# Design review: a minibinder against RNA 2',3'-cyclic phosphodiesterase

The target was the RNA 2',3'-cyclic phosphodiesterase of Alkalilimnicola ehrlichii. Its binding site spanned several strands and adjoining loops, where arginines lay among aromatic and acidic side chains.

Target sequence: MVNGEYFMEEDKVEEKWRLFFALWPDERAQERAALEAQSVGGRRVQPQNLHVTLLFLGGVDAERVTEIEAQMAAVETDSFDICLSRREVTRRGIAWLAVREIPAPLRELYRQVVAGCEALGIELEQRPFRPHLTLARRARPHRPVMIEPIEWRVRRFSLVRSQSDPSGVQYHTLREWPLREAVGDSLAAVRS

The binder was a 63-residue miniprotein with three helices.

Starting sequence: MNLDEMTEAEYRAYVRQKYEEQKEAAGDGATSEDMEDYMEERFIGFANMDVFYEVLDELKAEQ

Structure prediction before any mutation:
């Protein structure tokens, strides 16, 4: 029996996790966005899953998660208000809310998170930064429309693992990092 | 990797590559619908969405 050709390399199984960085809406913004999702029809994102993707990482070796988390400790950007003001639906039925004017701190946060991941050798797609919140798929088409703005104060960003099972996609926040607070902000309860 | 500067052939190959990587990473747990959702989130907002859907439809037909 030549199991002696065990090939140590073949005993190694790389586990990949689907990872992305996200901004989670506060409770009121989540409720408002869920109502927008209901208005467009289709297969709606569940309220607790509504988010703005900061950076998509894709499949990443699970063993690299610790170093990715450690790298994010260096991120230093101010808290900011985000404003979702325009609803769009693509021809294939993806509906989302767009950030029309990207706050400077949000661009800086994106830049710092990207730089951290690149320093670790993680391959990232280069593209225009177009933050948005996906509402639904298979929505009915419509022309872009301005909505009553949905706003919230972004006080943290999250690393999230996406897992699929027969019941659907599950999002698991692995770690969160606070952003800098304005002077005198007693709501530093960001760490709730 | 600048997706907007790829030739169409390069972009098609890239979309296919990322689909296969995701299929391997998801293992037996992902439905066809979940795979599409993941791919849409990854590529949404890039200029080549019509080409993206052509490749995705081809991949689905190969199942």
């Amino acid at each position: 029996m030549v199991n002696g050709e065990y090939f140590m390399e073949e005993d190694k199984v790389e586990e990949k996790w689907r990872l992305f960085f996200a901004l989670w809406p506060d409770e009121r913004a989540q409720e408002r966005a869920a109502l927008e999702a209901q208005s467009v029809g289709g297969r709606r994102v569940q309220p607790q899953n509504l988010h703005v993707t900061l950076l998509f990482l894709g499949g990443v070796d699970a063993e690299r998660v610790t170093e990715i988390e450690a790298q994010m400790a260096a991120v230093e950007t101010d808290s900011f208000d985000i404003c979702l003001s325009r609803r769009e639906v693509t021809r294939r039925g993806i509906a989302w809310l767009a950030v029309r004017e990207i706050p400077a701190p949000l661009r800086e946060l994106y830049r710092q998170v990207v730089a951290g991941c690149e320093a670790l050798g993680i391959e990232l797609e280069q593209r225009p930064f177009r933050p948005h919140l996906t509402l639904a798929r298979r929505a009915r088409p419509h022309r872009p429309v301005m909505i009553e703005p949905i706003e919230w104060r972004v006080r943290r960003f999250s690393l999230v693992r996406s897992q699929s099972d027969p019941s659907g996609v599950q999002y698991h926040t692995l770690r969160e990092w606070p952003l800098r607070e304005a002077v005198g902000d007693s709501l530093a309860a960001v760490r709730s | 990797m600048n997706l907007d500067e790829m030739t169409e052939a390069e972009y098609r190959a890239y979309v296919r590559q990322k689909y296969e990587e995701q299929k391997e990473a998801a293992g037996d747990g992902a439905t066809s619908e979940d795979m599409e959702d993941y791919m849409e989130e990854r590529f949404i907002g890039f200029a080549n969405m019509d080409v993206f859907y052509e490749v995705l439809d081809e991949l689905k037909a190969e199942q």

Every effect reported here rests on a computed assessment of a predicted interface, so neither structures nor outcomes were measured. Each step was made on the parent sequence, meaning the best design up to that point.

## Helix 2 and the loop that follows it

Step 1 made D34G in helix 2, where the binder's aspartate formed a salt bridge with target R18 and a hydrogen bond with target S164. The substitution was classified as affinity-reducing in the prediction and was dropped. G34 held no steady contact with the target. The lost interactions may have mattered, as may glycine's tendency to loosen a helix.

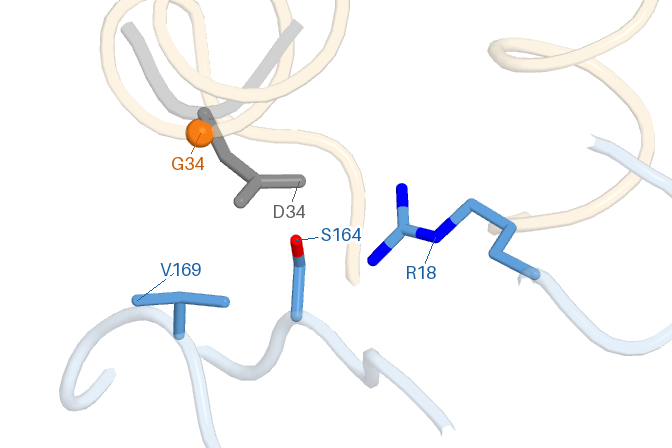
D34G beside target R18, S164 and V169, with the old side chain in gray, the new one in orange and target residues in blue. These views use one predicted model apiece and draw its polar contacts as dashes; only those that persist from model to model count as bonds in the text.

Step 2, E41D, shortened a helix 2 glutamate that hydrogen-bonded to target T134 and paired with target R137. The variant's modelled bond with the target was about as strong as that of the parent sequence, which was retained. D41 lost the hydrogen bond but kept the salt bridge, suggesting that charge mattered more here than reach.

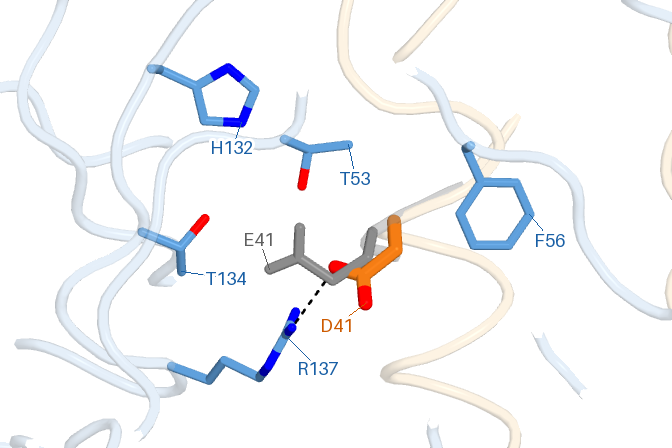
E41D with target F56, H132, T134 and R137.

Step 3 placed G45F in the loop after helix 2, where the glycine made a backbone hydrogen bond to target R130. G45F was predicted to strengthen binding and entered the parent sequence. In place of that hydrogen bond, the ring rested against target W96, R130 and H132, while binder A26 gained contact with target R18. The phenylalanine probably covered a surface of flat side chains that glycine had left open.

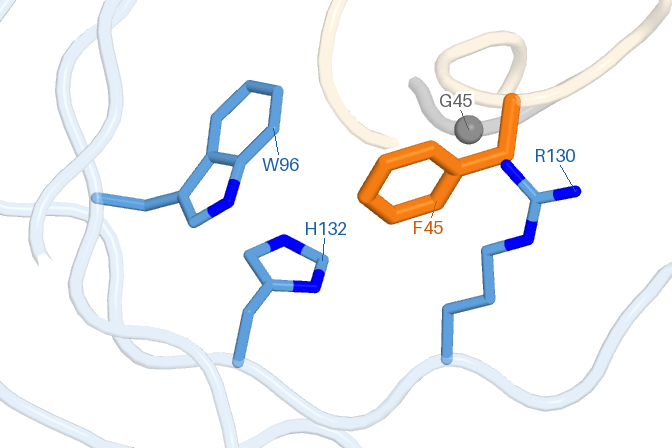
G45F with target W96, R130 and H132.

## The binder's N-terminus

Step 4, M1V, changed a residue whose backbone hydrogen-bonded to the backbone of target L124 and Q126. Predicted recognition of the target was about equal to that of the parent sequence, and M1 stayed. V1 preserved those bonds and touched target E123, while binder D34 lost its polar contacts. An interaction through the main chain plausibly depended little on the side chain.

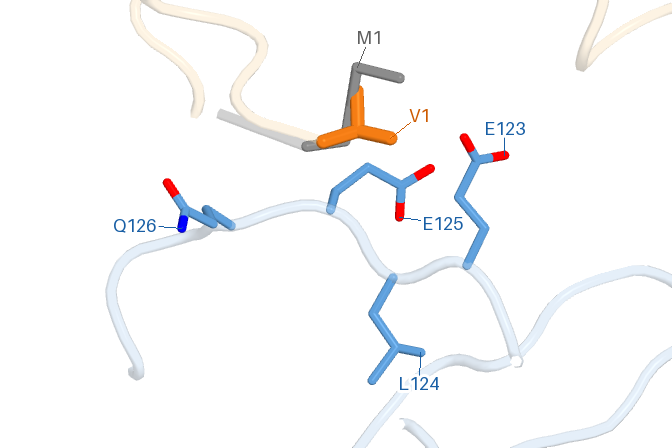
M1V alongside target E123, L124, E125 and Q126.

Step 5, L3E, replaced a loop leucine that lay against target E125. The computed classification was affinity-neutral, and the substitution was not kept. E3 had no lasting target contact, but binder R42 and F46 now packed against E125, which may have compensated.

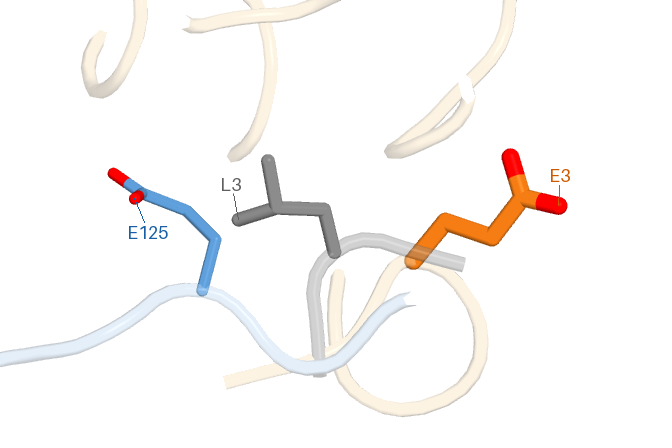
L3E near target E125.

## The helices and their connecting loops

Step 6 combined D28P/M35L/L59I, located in the loop after helix 1, in helix 2 and in helix 3, respectively. None of the old residues touched the target steadily. The variant's predicted bond with the target was stronger, and all three substitutions joined F45 in the parent sequence.

L35 only grazed target R18, and P28 and I59 made no steady contact. Helix 1, however, gained a salt bridge from K18 to target E123 and packing from A25 onto target W17 and R18. A stiffer loop or altered internal packing may have seated that helix better, but no single substitution could be credited.

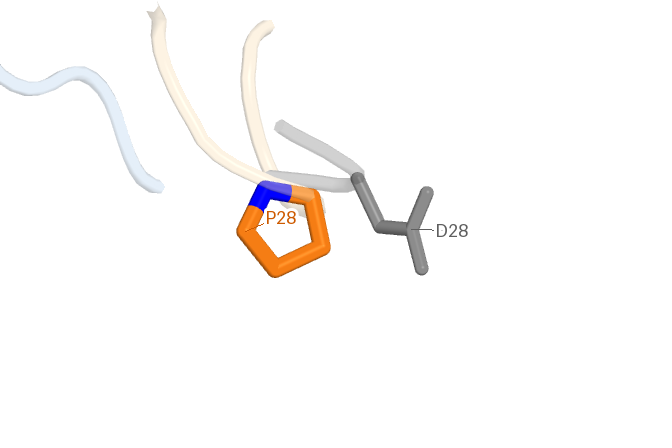
D28P, with no target residue close enough to be drawn.

Step 7 made G29P/R42Q/F45N. Loop residue G29 brushed target S164, D165 and P166; R42, in helix 2, contacted target F56 and R127 and formed a salt bridge with E125; and F45 covered target W96, R130 and H132. The set weakened predicted binding and was discarded. P29 still brushed S164, Q42 exchanged the salt bridge for a hydrogen bond, and N45 touched only R130. Lost aromatic packing was a likely contributor, given step 3, although the other changes could have shared the cost.

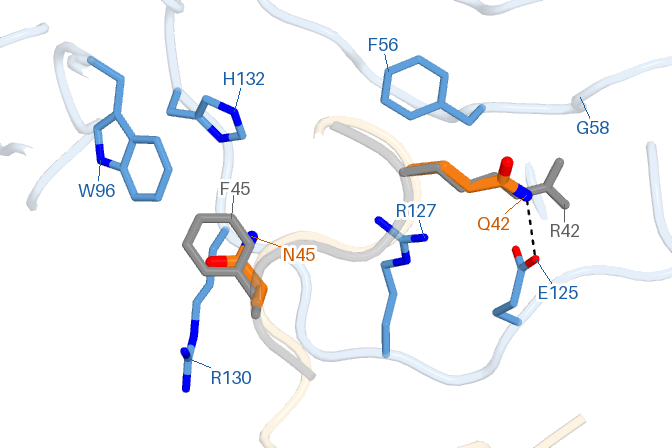
R42Q/F45N with target F56, W96, E125, R127, R130 and H132.

Step 8 applied E41D to the updated parent sequence, in which E41 touched target F56, hydrogen-bonded to H132 and T134, and paired with R137. Modelled recognition was about equal, so E41 remained. D41 kept the F56 contact and the salt bridge, again implying that the hydrogen bonds were dispensable while the charge was present.

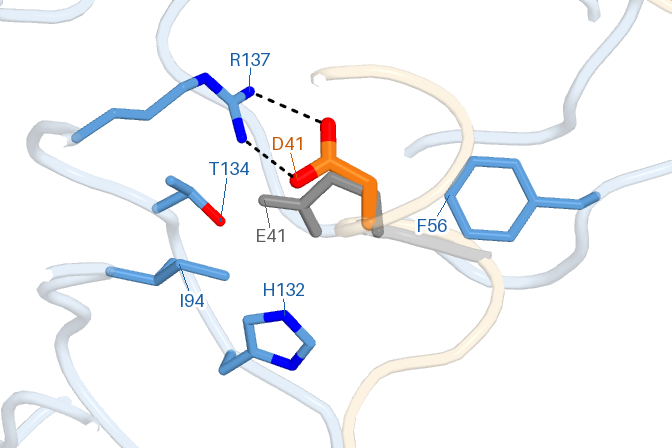
E41D among target F56, I94, H132, T134 and R137.

Step 9 introduced E24H/D34H/E41V. In the parent sequence, E24 of helix 1 leaned on target K16, D34 now lay against target G168, and E41 held the network just described. The prediction classed the mutant as strongly affinity-reducing, and it was rejected. H24 left K16, H34 touched target S164 and G168, and V41 retained only target F56. Helix 1 lost other contacts as well. Removing the carboxylate beside target R137 was a plausible cause, since aspartate had been tolerated there, but E41V was not tested alone.

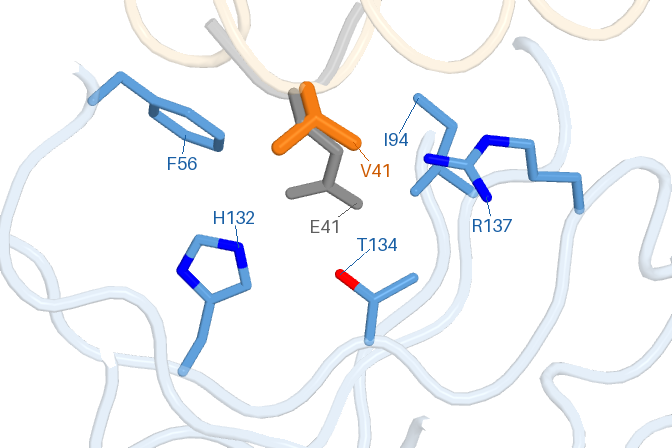
E41V with target F56, H132, T134 and R137.

Step 10 returned to M1V, with the methionine's backbone still bonded to target L124 and Q126. The variant was expected to hold the target about as firmly as the parent sequence and was not adopted. Valine again kept the backbone bonds and added a contact with target E123 that seemed to contribute little.

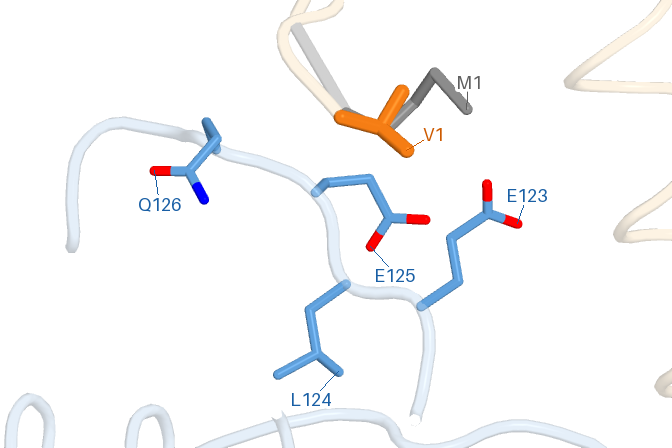
M1V next to target E123 through Q126.

Step 11, E24A, trimmed the helix 1 glutamate that rested on target K16. It left predicted binding essentially unchanged, and E24 was retained. A24 scarcely reached the lysine, so this contact appeared to be a minor one.

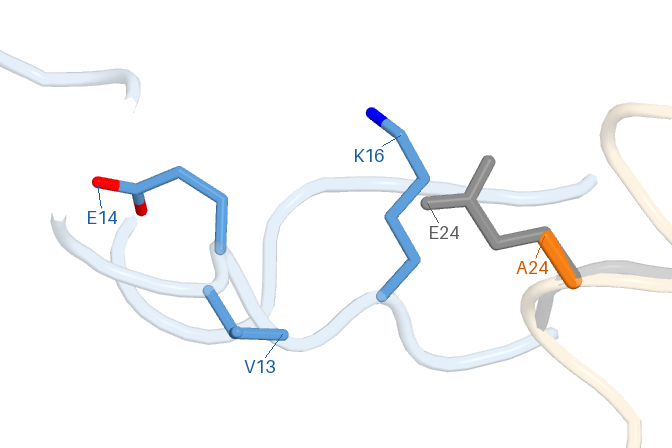
E24A near target V13, E14 and K16.

Step 12 made E33L/E41L/I44Y. In helix 2, E33 formed salt bridges with target R43 and R138, and E41 with R137. Loop residue I44 lay on target W96 and made a backbone hydrogen bond to R127. Predicted recognition was far poorer than that of the parent sequence, which stood.

L33 and L41 still touched target R43 and F56, respectively, but their salt bridges were gone. Y44 spread over target T90, I94 and W96 and lost the backbone bond. Withdrawing acids from a cluster of arginines was probably costly, though the tyrosine's effect could not be separated.

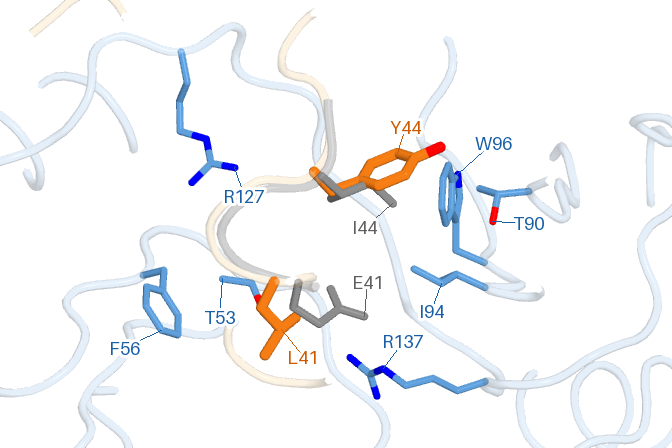
E41L/I44Y with target F56, T90, I94, W96, R127 and R137.

Step 13, A26P, altered a helix 1 alanine that sat against target R18 and shared a backbone hydrogen bond with target S164. Its computed classification was strongly affinity-reducing, and it was dropped. P26 touched target K16 instead, and binder M1, K18 and Q22 lost their respective bonds to target L124, E123 and R18. Proline lacks an amide hydrogen and fits poorly within helices, so it probably distorted this segment and shifted the binder.

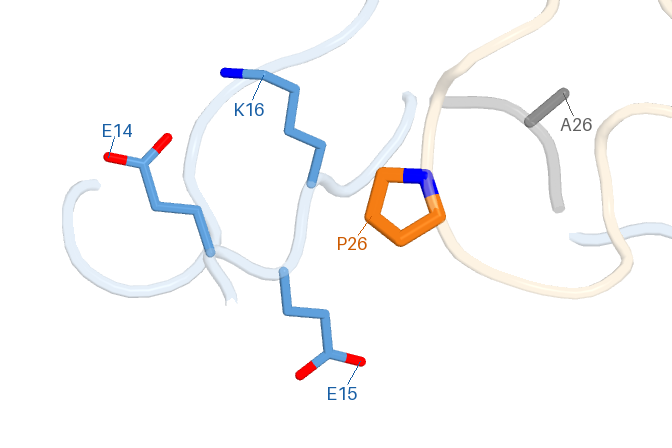
A26P with target E14, E15 and K16, the old binder laid onto the new pose.

Step 14, I44L, exchanged the loop isoleucine on target W96 for its isomer. The modelled bond with the target was about as strong as in the parent sequence, and I44 stayed. L44 lost the backbone hydrogen bond to target R127 but still met W96, suggesting that either aliphatic side chain could serve.

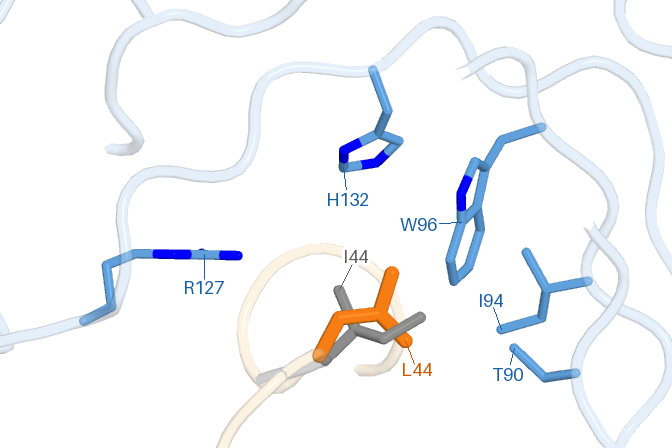
I44L with target I94, W96 and R127.

Step 15 combined K18I/E33N/L35M. Binder K18 paired with target E123, E33 paired with target R43 and R138, and L35 lightly touched target R18. Together the substitutions were predicted to weaken binding and were not carried forward. I18 and M35 made no steady contact, and N33 merely rested on R43. Lost charge pairing at position 33 would fit step 12, but the change at 18 or the reversal of M35L could also have been responsible.

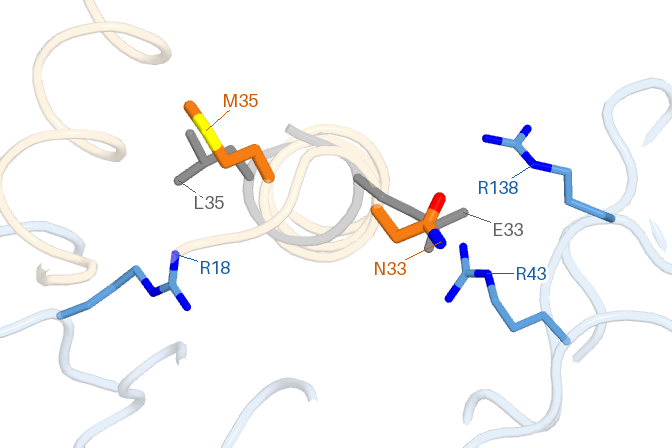
E33N/L35M with target R18, R43 and R138.

## Binder position 46 and the wider contact face

Step 16 made Y38W/R42S/F46Y. Y38 of helix 2 lay on target R18 and F56 and hydrogen-bonded to the G58 backbone, R42 paired with target E125, and loop residue F46 ran along target E125, Q126 and R127. Computed recognition was about equal to that of the parent sequence, which was kept.

W38 extended its packing to target F20, G58 and S162, S42 gave up the salt bridge, and Y46 hydrogen-bonded to the target Q126 backbone while touching R127 and P128. Binder F43 also reached target W96, R130 and H132. The added packing may have offset polar contacts lost here and in helix 1.

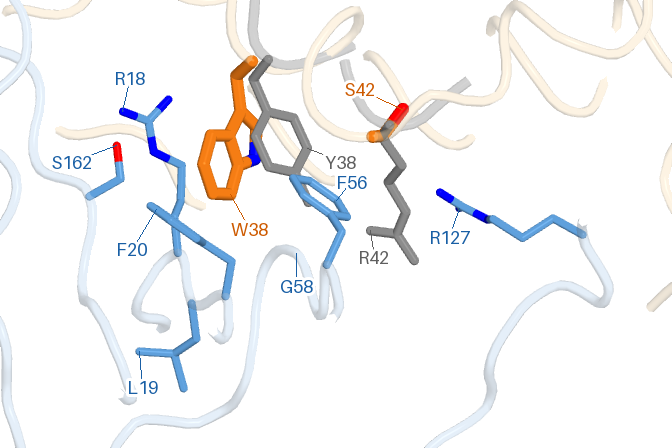
Y38W/R42S with target R18, F20, F56, G58, R127 and S162.

Step 17, M1V/Q22S/F46L, changed the terminal residue bonded to target L124 and Q126, the helix 1 glutamine bonded to target R18, and the ring along target E125 to R127. The mutant was predicted to be affinity-neutral and was set aside. V1 and S22 maintained the hydrogen bonds, while L46 touched only R127, so the ring's broader contact appeared unnecessary in this combination.

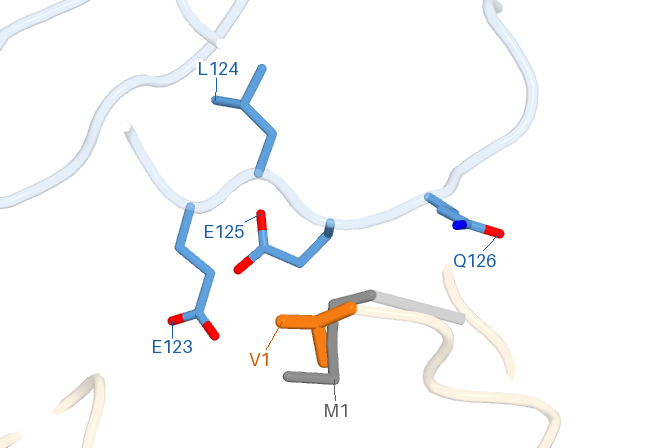
M1V with target E123, L124, E125 and Q126.

Step 18 made E24T/D34H/F46Q, at residues that touched target K16, G168 and the E125 to R127 stretch, respectively. The predicted bond with the target was about as strong as in the parent sequence, which remained in place. T24 lost its contact, Q46 only skimmed R127, and H34 kept G168 while hydrogen-bonding to the target D165 backbone. This tolerance of D34H and of another change at 24 pointed to E41V as the likeliest liability in step 9.

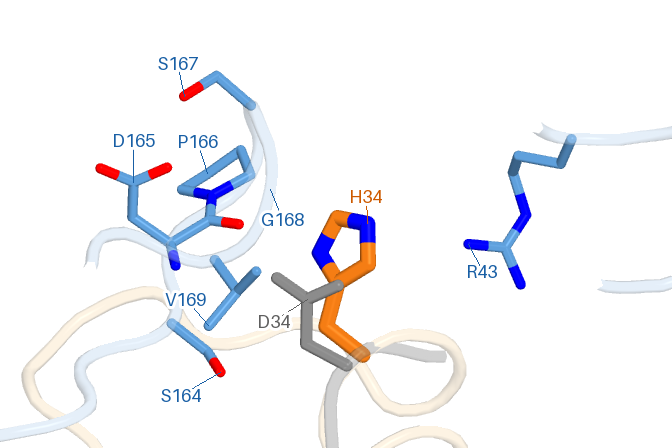
D34H with target R43 and S164 through V169.

## The interface as a whole

The best design was the parent sequence established in step 6, carrying D28P/M35L/G45F/L59I. It was predicted to bind far better than the starting design, and its interface was modelled with confidence.

Final sequence: MNLDEMTEAEYRAYVRQKYEEQKEAAGPGATSEDLEDYMEERFIFFANMDVFYEVLDEIKAEQ

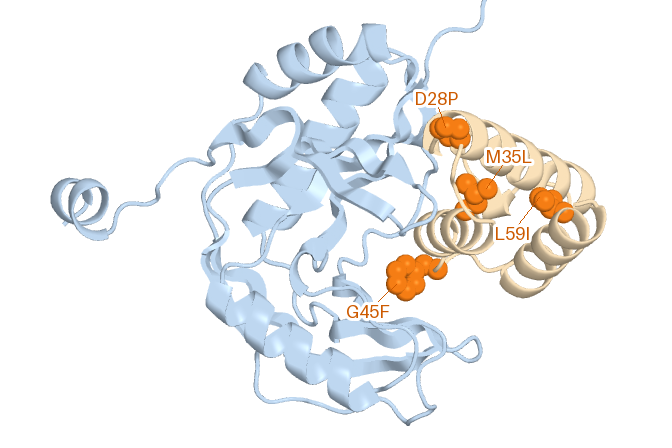
The final complex, with the target in pale blue, the binder in pale orange and side chains that differ from the start as orange spheres.

The predictions favored an acidic face on helix 2, with binder E33, D37, E40 and E41 opposite target R43, R137 and R138, although D37 and E40 were never varied. Position 41 accepted either glutamate or aspartate. In the following loop, they favored phenylalanine at 45 against target W96, R130 and H132, the only gain traced to a single substitution, along with isoleucine or leucine at 44. Position 38 met target R18 and F56 with either aromatic residue tried, and P28, L35 and I59 were favored as a group. Binder positions 1, 3, 24 and 46 were more permissive.

The predictions disfavored proline at 26 and, in the starting design, glycine at 34. They also went against every combination that removed the acid at 33 or 41 or the ring at 45, so those side chains were the safest to preserve.